# Changes to an antibody Fv against Selenoprotein M

The target was Selenoprotein M from Neoptera.

Target sequence: MAFKNVIFITLLCTYVAAFTNEDIVSARIESCRGCSLNRLPEVKKFIVEDVPAYDRVEVKYISGAPPELILLGTADNELERLPLSQLNREQCNELLQSKGFPKKNKKSEF

Starting Fv, with heavy (H:) and light (L:) chains each numbered sequentially: VH: EVKLHQSGAELVNPGASVKISCKAPGYNFTSRKMEWVKQRPGHGLEWIGEIRPSSGETNYNEKFKDKATFTADTSSNTAYMQLSSLTSDDSAVYYCAKNEYIYWGQGTTVTVSS VL: DIELTQSPSSMYASLGERVTITCKASQDIDGLLNWFQQKPGKSPKTLIYHANTLKDGVPSRFSGSGSGQDYSLIISSLEFEDMGIYYCLQADKTPYTFGGGTKLELK

This is the structural model for those sequences.
């Protein structure tokens, strides 16, 4: 008798997904340039030295903004906004790659 | 590591124009502004201005606004600086730089004959 | 325009010596100061960006410090390959501006 109630709950949970990685077309990094970013040296190295090696990723400096990764859809619409402040440099790279942005290798250097 | 490759040295007559190119990797070209810098012995380094390749938006140092013109070609991942009405004062090494000056081009020497 | 006053304009130093080069800005530049090295006939090489961050691949004997208007580049133990001219650059407000340079020569 209880078996049917379990199936109903399971099906309800599967209909909540908002988007998949296939919906992600591009990304933006938002951050300040000075003050609070200078207190986050690992994130700063990610933004300044690592992000330039990714295709489809733009950096936008906004005064006072905490560092965030913004995932963008086909209409340039915001799908997700992910804080970076608690991540180290390796974790920032892993996060961006997990969203479908491969880091370019040495052959991309001219 | 982003590498910027500039066009070769130029020997030009006074009053002429010259166009210097700076090529970046395609994955990097539109993500950040391209900066242009002049270096002359005895005058140090001077910022000429910048272009955002994604939009074509430019910002010129007032000193160079009537001398330099920036363009960008996203299909070739190449930025250009044209210098007009050349005089001996324009003889210099010109650099492109990107990503907040983390990366520099190799420089382009312009010599205006006297 | 923001003036950068770099000191000294030139200096002699011995191998293994600690070298300090200073850059003073005419106003607060929020730590947006870069240091680069240039050898004769070569393009600039960025060493330190945003006051104190060592670019990947730059030897750890280089360091930077400072905030507001006062910045320093330090070479903890001078090596022969460190000869050249050192410049500071502010990238806070346009027009971006450069220090006058410090020529570092072997004693």
């Amino acid at each position: 008798m209880a078996f049917k109630n379990v199936i109903f709950i399971t099906l309800l949970c599967t209909y909540v997904a908002a988007f998949t990685n296939e919906d992600i077309v591009s990304a933006r990094i938002e951050s300040c340039r000075g003050c609070s970013l200078n207190r986050l040296p690992e994130v700063k190295k990610f933004i300044v030295e690592d992000v330039p090696a990714y295709d489809r990723v733009e950096v936008k400096y906004i005064s006072g903004a905490p560092p965030e990764l913004i995932l963008l859809g086909t209409a340039d619409n915001e799908l997700e906004r992910l804080p970076l402040s608690q991540l180290n440099r390796e974790q920032c790279n892993e996060l961006l790659q997990s969203k479908g942005f491969p880091k370019k290798n040495k052959k991309s250097e001219f | 590591e982003v590498k910027l490759h500039q066009s070769g040295a130029e020997l030009v007559n006074p009053g002429a124009s010259v166009k210097i190119s700076c090529k970046a990797p395609g994955y990097n070209f539109t993500s950040r502004k391209m900066e242009w810098v002049k270096q002359r012995p005895g005058h140090g380094l001077e910022w000429i201005g910048e272009i955002r390749p994604s939009s074509g938006e430019t910002n010129y140092n007032e000193k160079f606004k009537d001398k330099a013109t920036f363009t960008a070609d996203t299909s070739s991942n190449t930025a250009y600086m044209q210098l007009s009405s050349l005089t001996s004062d324009d003889s210099a090494v010109y650099y492109c730089a990107k990503n907040e000056y983390i990366y520099w081009g190799q420089g382009t020497t312009v010599t205006v004959s006297s | 325009d923001i003036e950068l006053t770099q000191s000294p304009s030139s200096m002699y130093a011995s191998l293994g010596e600690r070298v300090t080069i200073t850059c003073k800005a005419s106003q607060d530049i929020d730590g947006l100061l870069n240091w680069f090295q240039q050898k004769p006939g070569k393009s600039p090489k960025t060493l330190i960006y945003h006051a104190n961050t060592l670019k990947d691949g730059v030897p750890s004997r280089f360091s930077g410090s400072g905030s507001g208007q006062d910045y320093s580049l330090i070479i903890s133990s001078l090596e022969f390959e460190d000869m050249g001219i050192y410049y500071c650059l502010q990238a806070d407000k346009t027009p971006y501006t450069f220090g006058g340079g410090t020529k570092l020569e072997l004693k």

All structures and binding outcomes here are predictions, with no measured affinities behind them.

## Trial 1: L:Asn52 to Gln, L:Lys55 to Gln

In the starting design, which served as the reference, L:Asn52 hydrogen-bonded to target Lys44, and L:Lys55 grazed Lys45 and Glu49. With glutamine at both positions, the modelled interaction got weaker. L:Gln55 made the same faint contacts, but L:Gln52 lost the bond and only brushed Asn38. Its extra methylene probably put the amide out of register with Lys44.

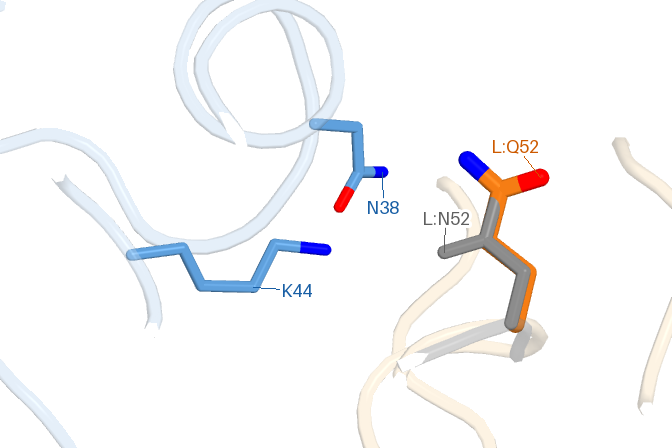
L:Asn52 to Gln beside Asn38 and Lys44, with the old side chain gray, the new one orange and target residues blue. Throughout, dashed lines are the polar contacts of just the one model drawn; a bond that most other predictions lack is treated as absent in the text.

## Trial 2: H:Tyr27 to Asp, L:Gly31 to Leu, L:Leu54 to Asn

H:Tyr27 lay against target Pro52, Ala53, Asp55 and Lys104. L:Gly31 hardly reached Asn38, and L:Leu54 bonded to Lys45 through its backbone. Predicted affinity was about unchanged, and the reference stayed. H:Asp27 gave up most of the ring's packing, while L:Leu31 settled against Cys35 and Asn38, so loss and gain may have cancelled. L:Asn54 kept the backbone bond.

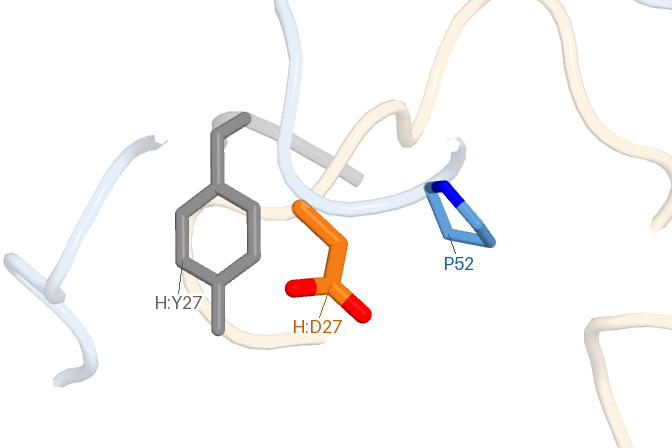
H:Tyr27 to Asp near target Pro52, with the old binder superposed on the new pose.

## Trial 3: H:Tyr103 to Asp, L:Tyr49 to Asp, L:Asn52 to Ile

H:Tyr103 skimmed target Glu49, whereas L:Tyr49 packed against Val48 and Glu49 and hydrogen-bonded to the latter. L:Asn52 held Lys44. The variant was expected to be a much weaker binder. L:Asp49 put a carboxylate beside Glu49, likely trading a favorable contact for repulsion. L:Ile52 had no polar side chain to offer Lys44, and H:Asp103 made no lasting contact.

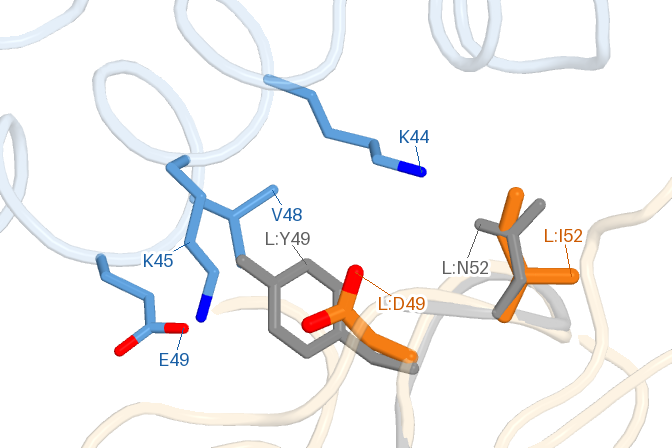
L:Tyr49 to Asp and L:Asn52 to Ile, with target Lys44, Lys45, Val48 and Glu49.

## Trial 4: L:Asp30 to Tyr, L:Leu32 to Pro

L:Asp30 rested on target Gly34, and L:Leu32 on Arg33 and Gly34. These changes were expected to reduce affinity. L:Tyr30 found no steady partner, and L:Pro32 retained only Arg33. The backbone bond from L:Ala91 to Arg33 also went, as did the contacts of H:Glu100 with Tyr61. Proline may have distorted the light-chain loop and unsettled its neighbors.

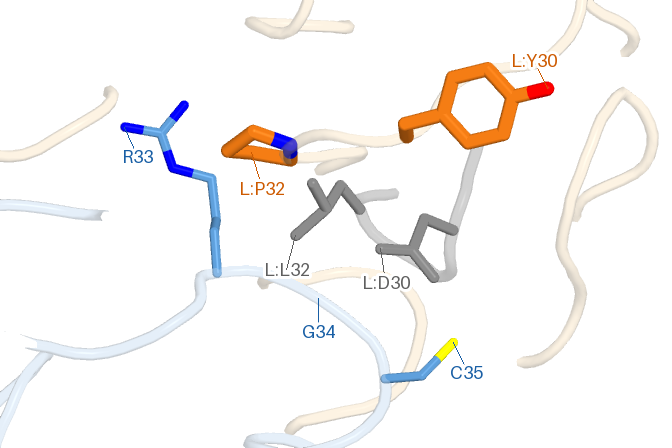
L:Asp30 to Tyr and L:Leu32 to Pro, with target Arg33, Gly34 and Cys35.

## Trial 5: H:Arg32 to Ile, L:His50 to Arg, L:Lys55 to Val

H:Arg32 bonded to the backbone of target Ile47 and lay against Val59. L:His50 packed against Lys44, and L:Lys55 was peripheral. The modelled interaction became far weaker. No reliable binding geometry emerged, so new contacts could not be read. An arginine facing Lys44 could have been repelled, but the three changes were not separated.

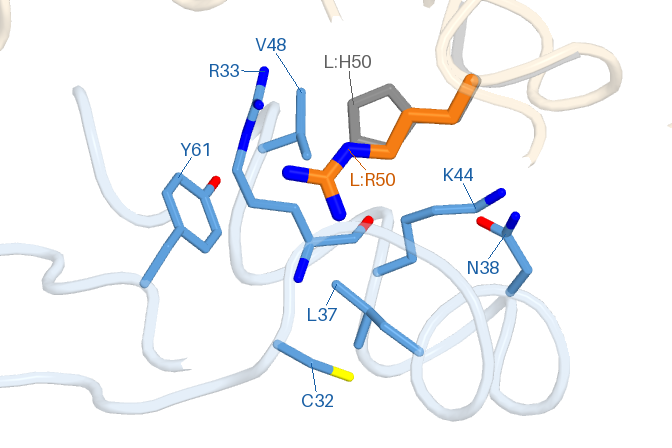
L:His50 to Arg, overlaid on the earlier pose, among target Cys32, Arg33, Leu37, Asn38, Lys44, Val48 and Tyr61.

## Trial 6: H:Asn28 to Leu, H:Glu100 to Leu, L:Tyr49 to Glu

H:Asn28 bonded to the backbone of target Pro52. H:Glu100 formed a salt bridge with Arg33 and engaged Tyr61, while L:Tyr49 covered Val48 and Glu49. Together, the changes were expected to reduce affinity sharply. The Fv could not be placed with confidence. Plausibly, the leucines removed polar anchors while a second kind of acid at L:49 again opposed Glu49.

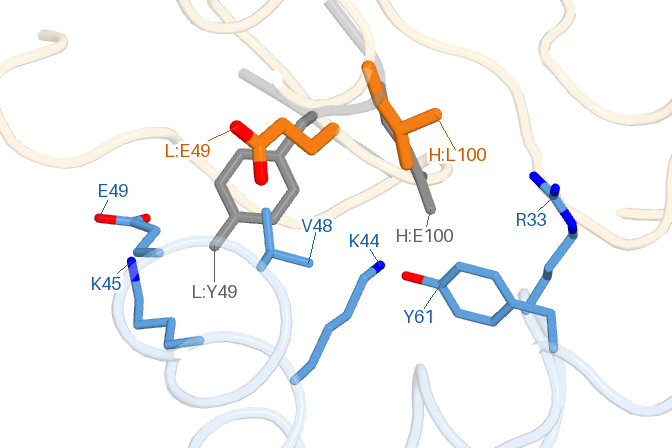
L:Tyr49 to Glu and H:Glu100 to Leu, with target Arg33, Lys44, Lys45, Val48, Glu49 and Tyr61.

## Trial 7: L:Leu32 to Phe, L:Leu54 to Ile

L:Leu32 sat on target Arg33 and Gly34, and L:Leu54 offered its backbone to Lys45. The modelled interaction held roughly steady, leaving the reference in place. Both new residues reproduced those contacts, although L:Asn52 lost its bond to Lys44. The surface by Gly34 apparently accepted a ring as readily as a leucine.

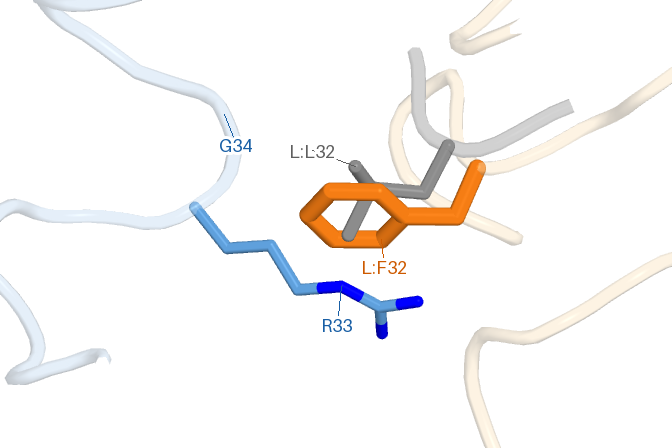
L:Leu32 to Phe beside target Arg33 and Gly34.

## Trial 8: H:Tyr27 to Phe, L:Tyr49 to Gly, L:Thr53 to Val

H:Tyr27 occupied the patch around target Pro52 and Asp55, and L:Tyr49 the one at Val48 and Glu49. L:Thr53 hydrogen-bonded to Lys44 and leaned on Lys44 and Lys45. A weaker binder was expected from this combination. The pose shifted, with H:Phe27 only grazing Asp55 and Lys104 and L:Gly49 out of steady contact. L:Val53 packed against both lysines and Val48 but lacked the hydroxyl. The added packing probably could not repay the lost ring and hydrogen bonds.

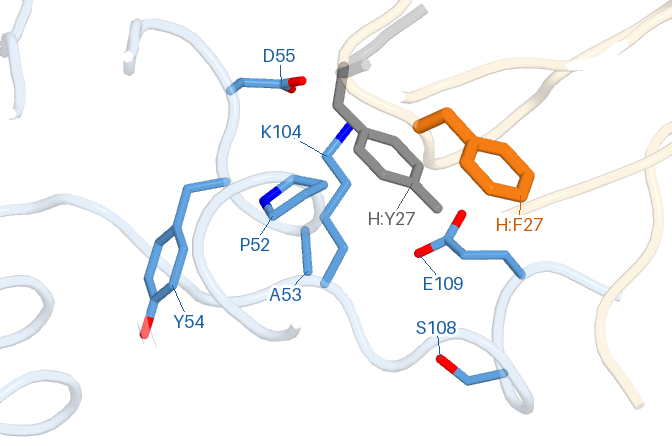
H:Tyr27 to Phe, with target Pro52 through Asp55, Lys104, Ser108 and Glu109.

## Trial 9: H:Tyr27 to Arg, H:Tyr103 to His, L:Leu54 to Phe

H:Tyr27 touched both target Asp55 and Lys104, H:Tyr103 just reached Glu49, and L:Leu54 made its backbone bond to Lys45. Here the modelled interaction got much weaker. H:Arg27 gained a salt bridge to Asp55, but it came close to the like charge of Lys104 and left Pro52 and Ala53. H:His103 had no stable contact, and L:Phe54 preserved the bond. Repulsion may have contributed, though the contacts did not fully explain so large a drop.

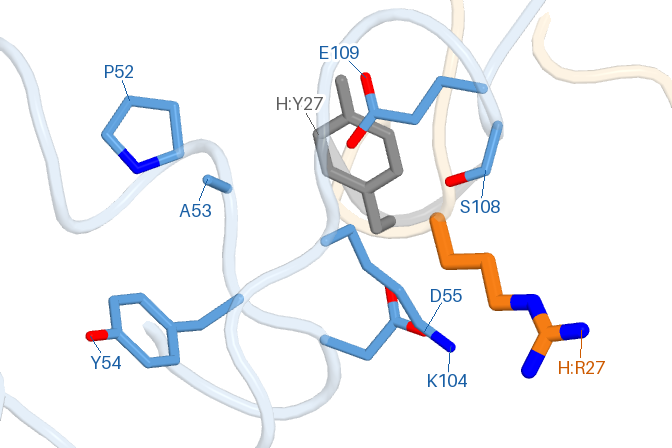
H:Tyr27 to Arg, with target Pro52 through Asp55, Lys104, Ser108 and Glu109.

## Trial 10: L:Leu32 to Asp, L:Asp56 to Tyr

L:Leu32 covered target Arg33 and Gly34. L:Asp56 formed salt bridges with Lys45 and Arg89 and bonded through its backbone to Glu49, despite their like charges. This pair was expected to make a far weaker binder. The complex had no dependable pose. Tyrosine could not have maintained either salt bridge, and aspartate was probably a poor substitute for nonpolar packing at L:32.

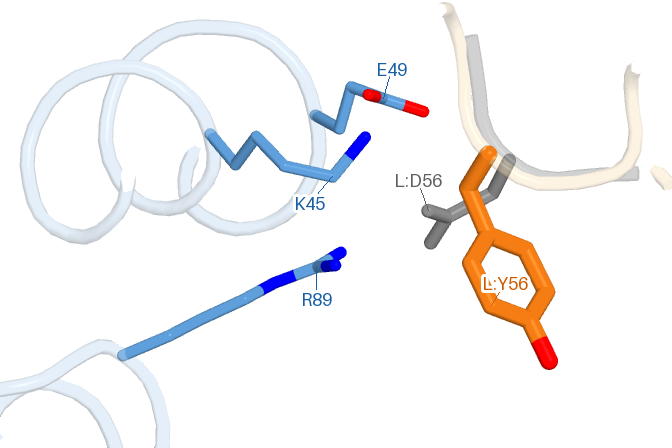
L:Asp56 to Tyr, overlaid on the earlier pose, with target Lys45, Glu49 and Arg89.

## Trial 11: L:Thr53 to Ser

L:Thr53 hydrogen-bonded to target Lys44 and pressed against Lys44 and Lys45. Removing its methyl group was expected to enhance affinity, and the variant became the reference. L:Ser53 kept the bond while shedding the packing, and H:Asn28 lost its bond to Pro52. The contacts alone did not explain the gain, but an unbranched side chain may have presented the hydroxyl with less crowding.

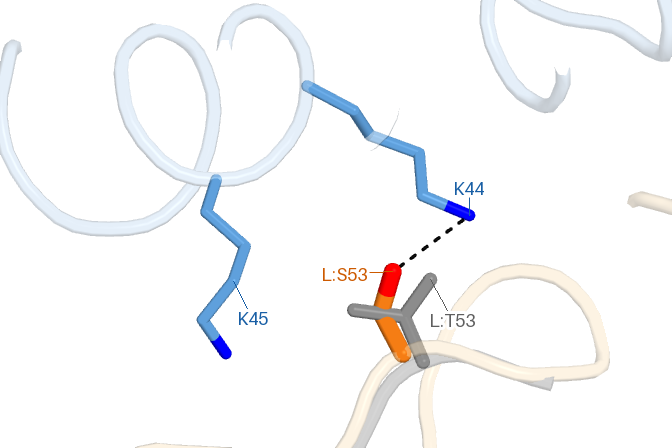
L:Thr53 to Ser beside target Lys44 and Lys45.

## Trial 12: H:Arg32 to Gln, L:Gly31 to Leu, L:Asn52 to Asp

H:Arg32 contacted target Val59 and the Ile47 backbone, L:Gly31 lay at the edge of Asn38, and L:Asn52 bonded to Lys44. The modelled interaction grew stronger, and all three changes entered the reference. L:Asp52 made a salt bridge with Lys44, and L:Leu31 again packed against Cys35 and Asn38. H:Gln32 let go of Ile47 but stayed on Val59, whose backbone gained bonds from H:Ser31 and H:Arg52. Charge pairing, new packing and a closer fit to the target strand could each have helped.

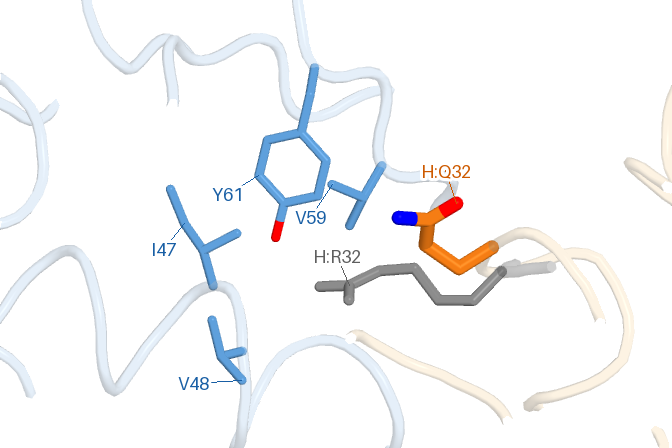
H:Arg32 to Gln, with target Ile47, Val48, Val59 and Tyr61.

## Trial 13: H:Gln32 to Gly, L:Ser53 to Ile, L:Lys93 to Asp

H:Gln32 rested on target Val59, L:Ser53 bonded to Lys44, and L:Lys93 had no steady partner. The result was expected to be a weaker binder than the reference. H:Gly32 lost Val59, and L:Asp93 remained unengaged. L:Ile53 exchanged the hydrogen bond for packing against Pro41, Lys44 and Lys45, while L:30 to L:32 lost contacts with Gly34 and Cys35. As with valine, nonpolar bulk at L:53 seemed a poor trade for a hydroxyl.

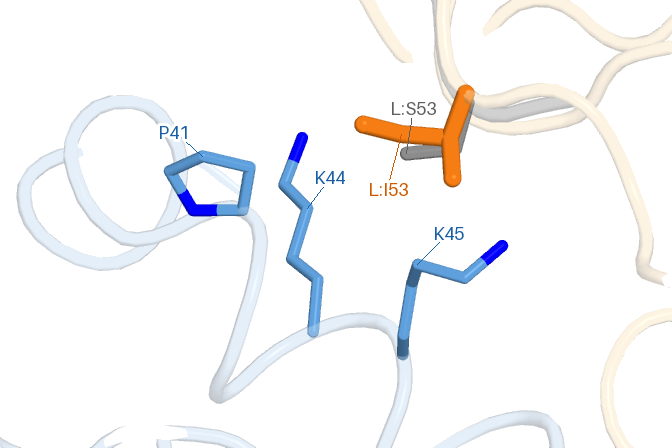
L:Ser53 to Ile, with target Pro41, Lys44 and Lys45.

## Trial 14: L:Asp30 to Asn, L:Thr94 to Ser

L:Asp30 lay on target Gly34 and bonded to the Cys35 backbone, while L:Thr94 made no lasting contact. The changes were expected to enhance affinity, and both were carried forward. L:Asn30 made the same contacts and L:Ser94 stayed clear of the target, so no new interaction accounted for the gain. A neutral amide may simply have been easier to desolvate than a carboxylate.

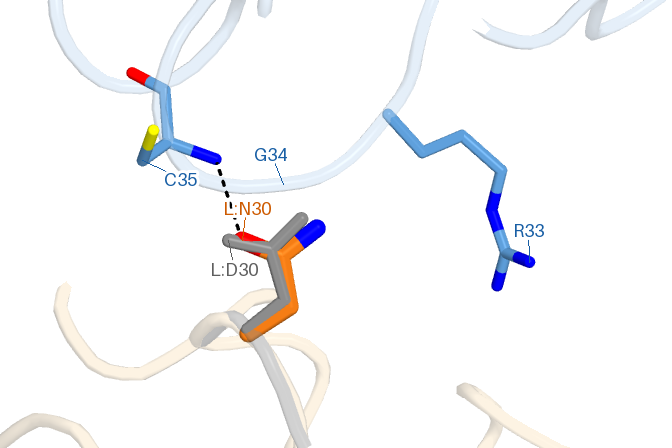
L:Asp30 to Asn, with target Arg33, Gly34 and Cys35.

## Trial 15: H:Asn99 to Thr, L:Asp52 to Asn

H:Asn99 packed against target Pro52, and L:Asp52 paired with Lys44. With both replaced, the modelled interaction weakened, and the reference was retained. H:Thr99 kept Pro52 and added Val48, but L:Asn52 made only glancing contact with Lys44. Loss of the salt bridge was the likeliest cause, although H:Tyr27, H:Asn28 and L:Asn30 also lost contacts.

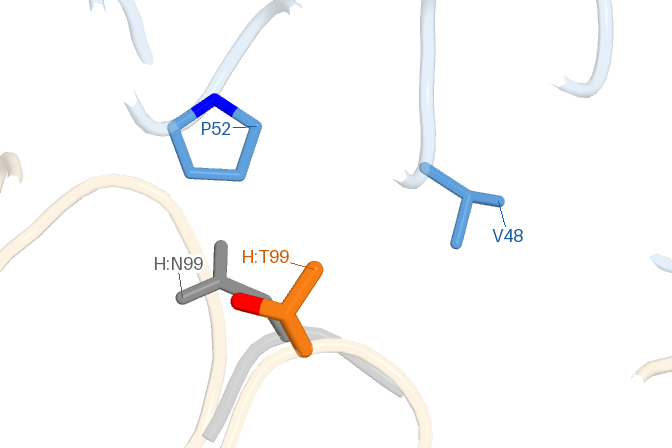
H:Asn99 to Thr beside target Val48 and Pro52.

## The resulting design and what the target wanted

The best design came from trial 14. It carried H:Gln32, L:Asn30, L:Leu31, L:Asp52, L:Ser53 and L:Ser94, had a confidently modelled interface, and was expected to be a much stronger binder than the start.

Final sequence: VH: EVKLHQSGAELVNPGASVKISCKAPGYNFTSQKMEWVKQRPGHGLEWIGEIRPSSGETNYNEKFKDKATFTADTSSNTAYMQLSSLTSDDSAVYYCAKNEYIYWGQGTTVTVSS VL: DIELTQSPSSMYASLGERVTITCKASQDINLLLNWFQQKPGKSPKTLIYHADSLKDGVPSRFSGSGSGQDYSLIISSLEFEDMGIYYCLQADKSPYTFGGGTKLELK

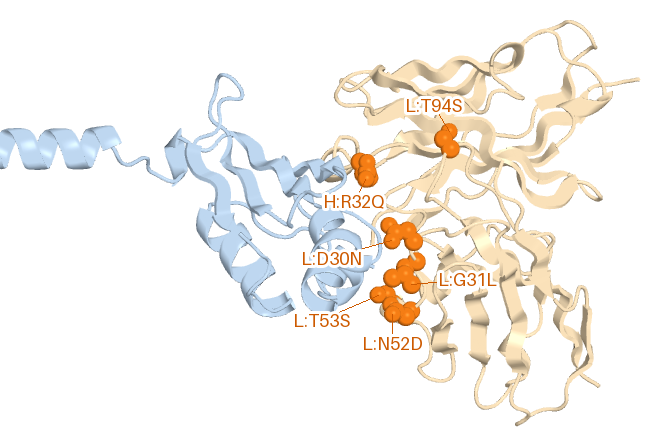
The final complex, with the target pale blue, the binder pale orange and side chains that differ from the start as orange spheres.

The predictions favored acids facing the target's basic residues: L:Asp52 at Lys44, L:Asp56 at Lys45 and Arg89, and H:Glu100 at Arg33. They also favored a small hydroxyl at L:53, the only change tested alone, and tyrosine at L:49 over Val48 and Glu49. Along Arg33 to Asn38, the preferred residues were a neutral amide at L:30, leucine at L:31, and leucine or phenylalanine at L:32. The heavy chain did best with Tyr27 by Asp55 and Lys104, and with Gln32, which came with new bonds to the Val59 backbone.

Although inferred mostly from combined changes, the predictions argued against acids or glycine at L:49, nonpolar branching at L:53, and proline or aspartate at L:32. They likewise disfavored arginines facing target lysines, and the removal of the acids that anchored the interface.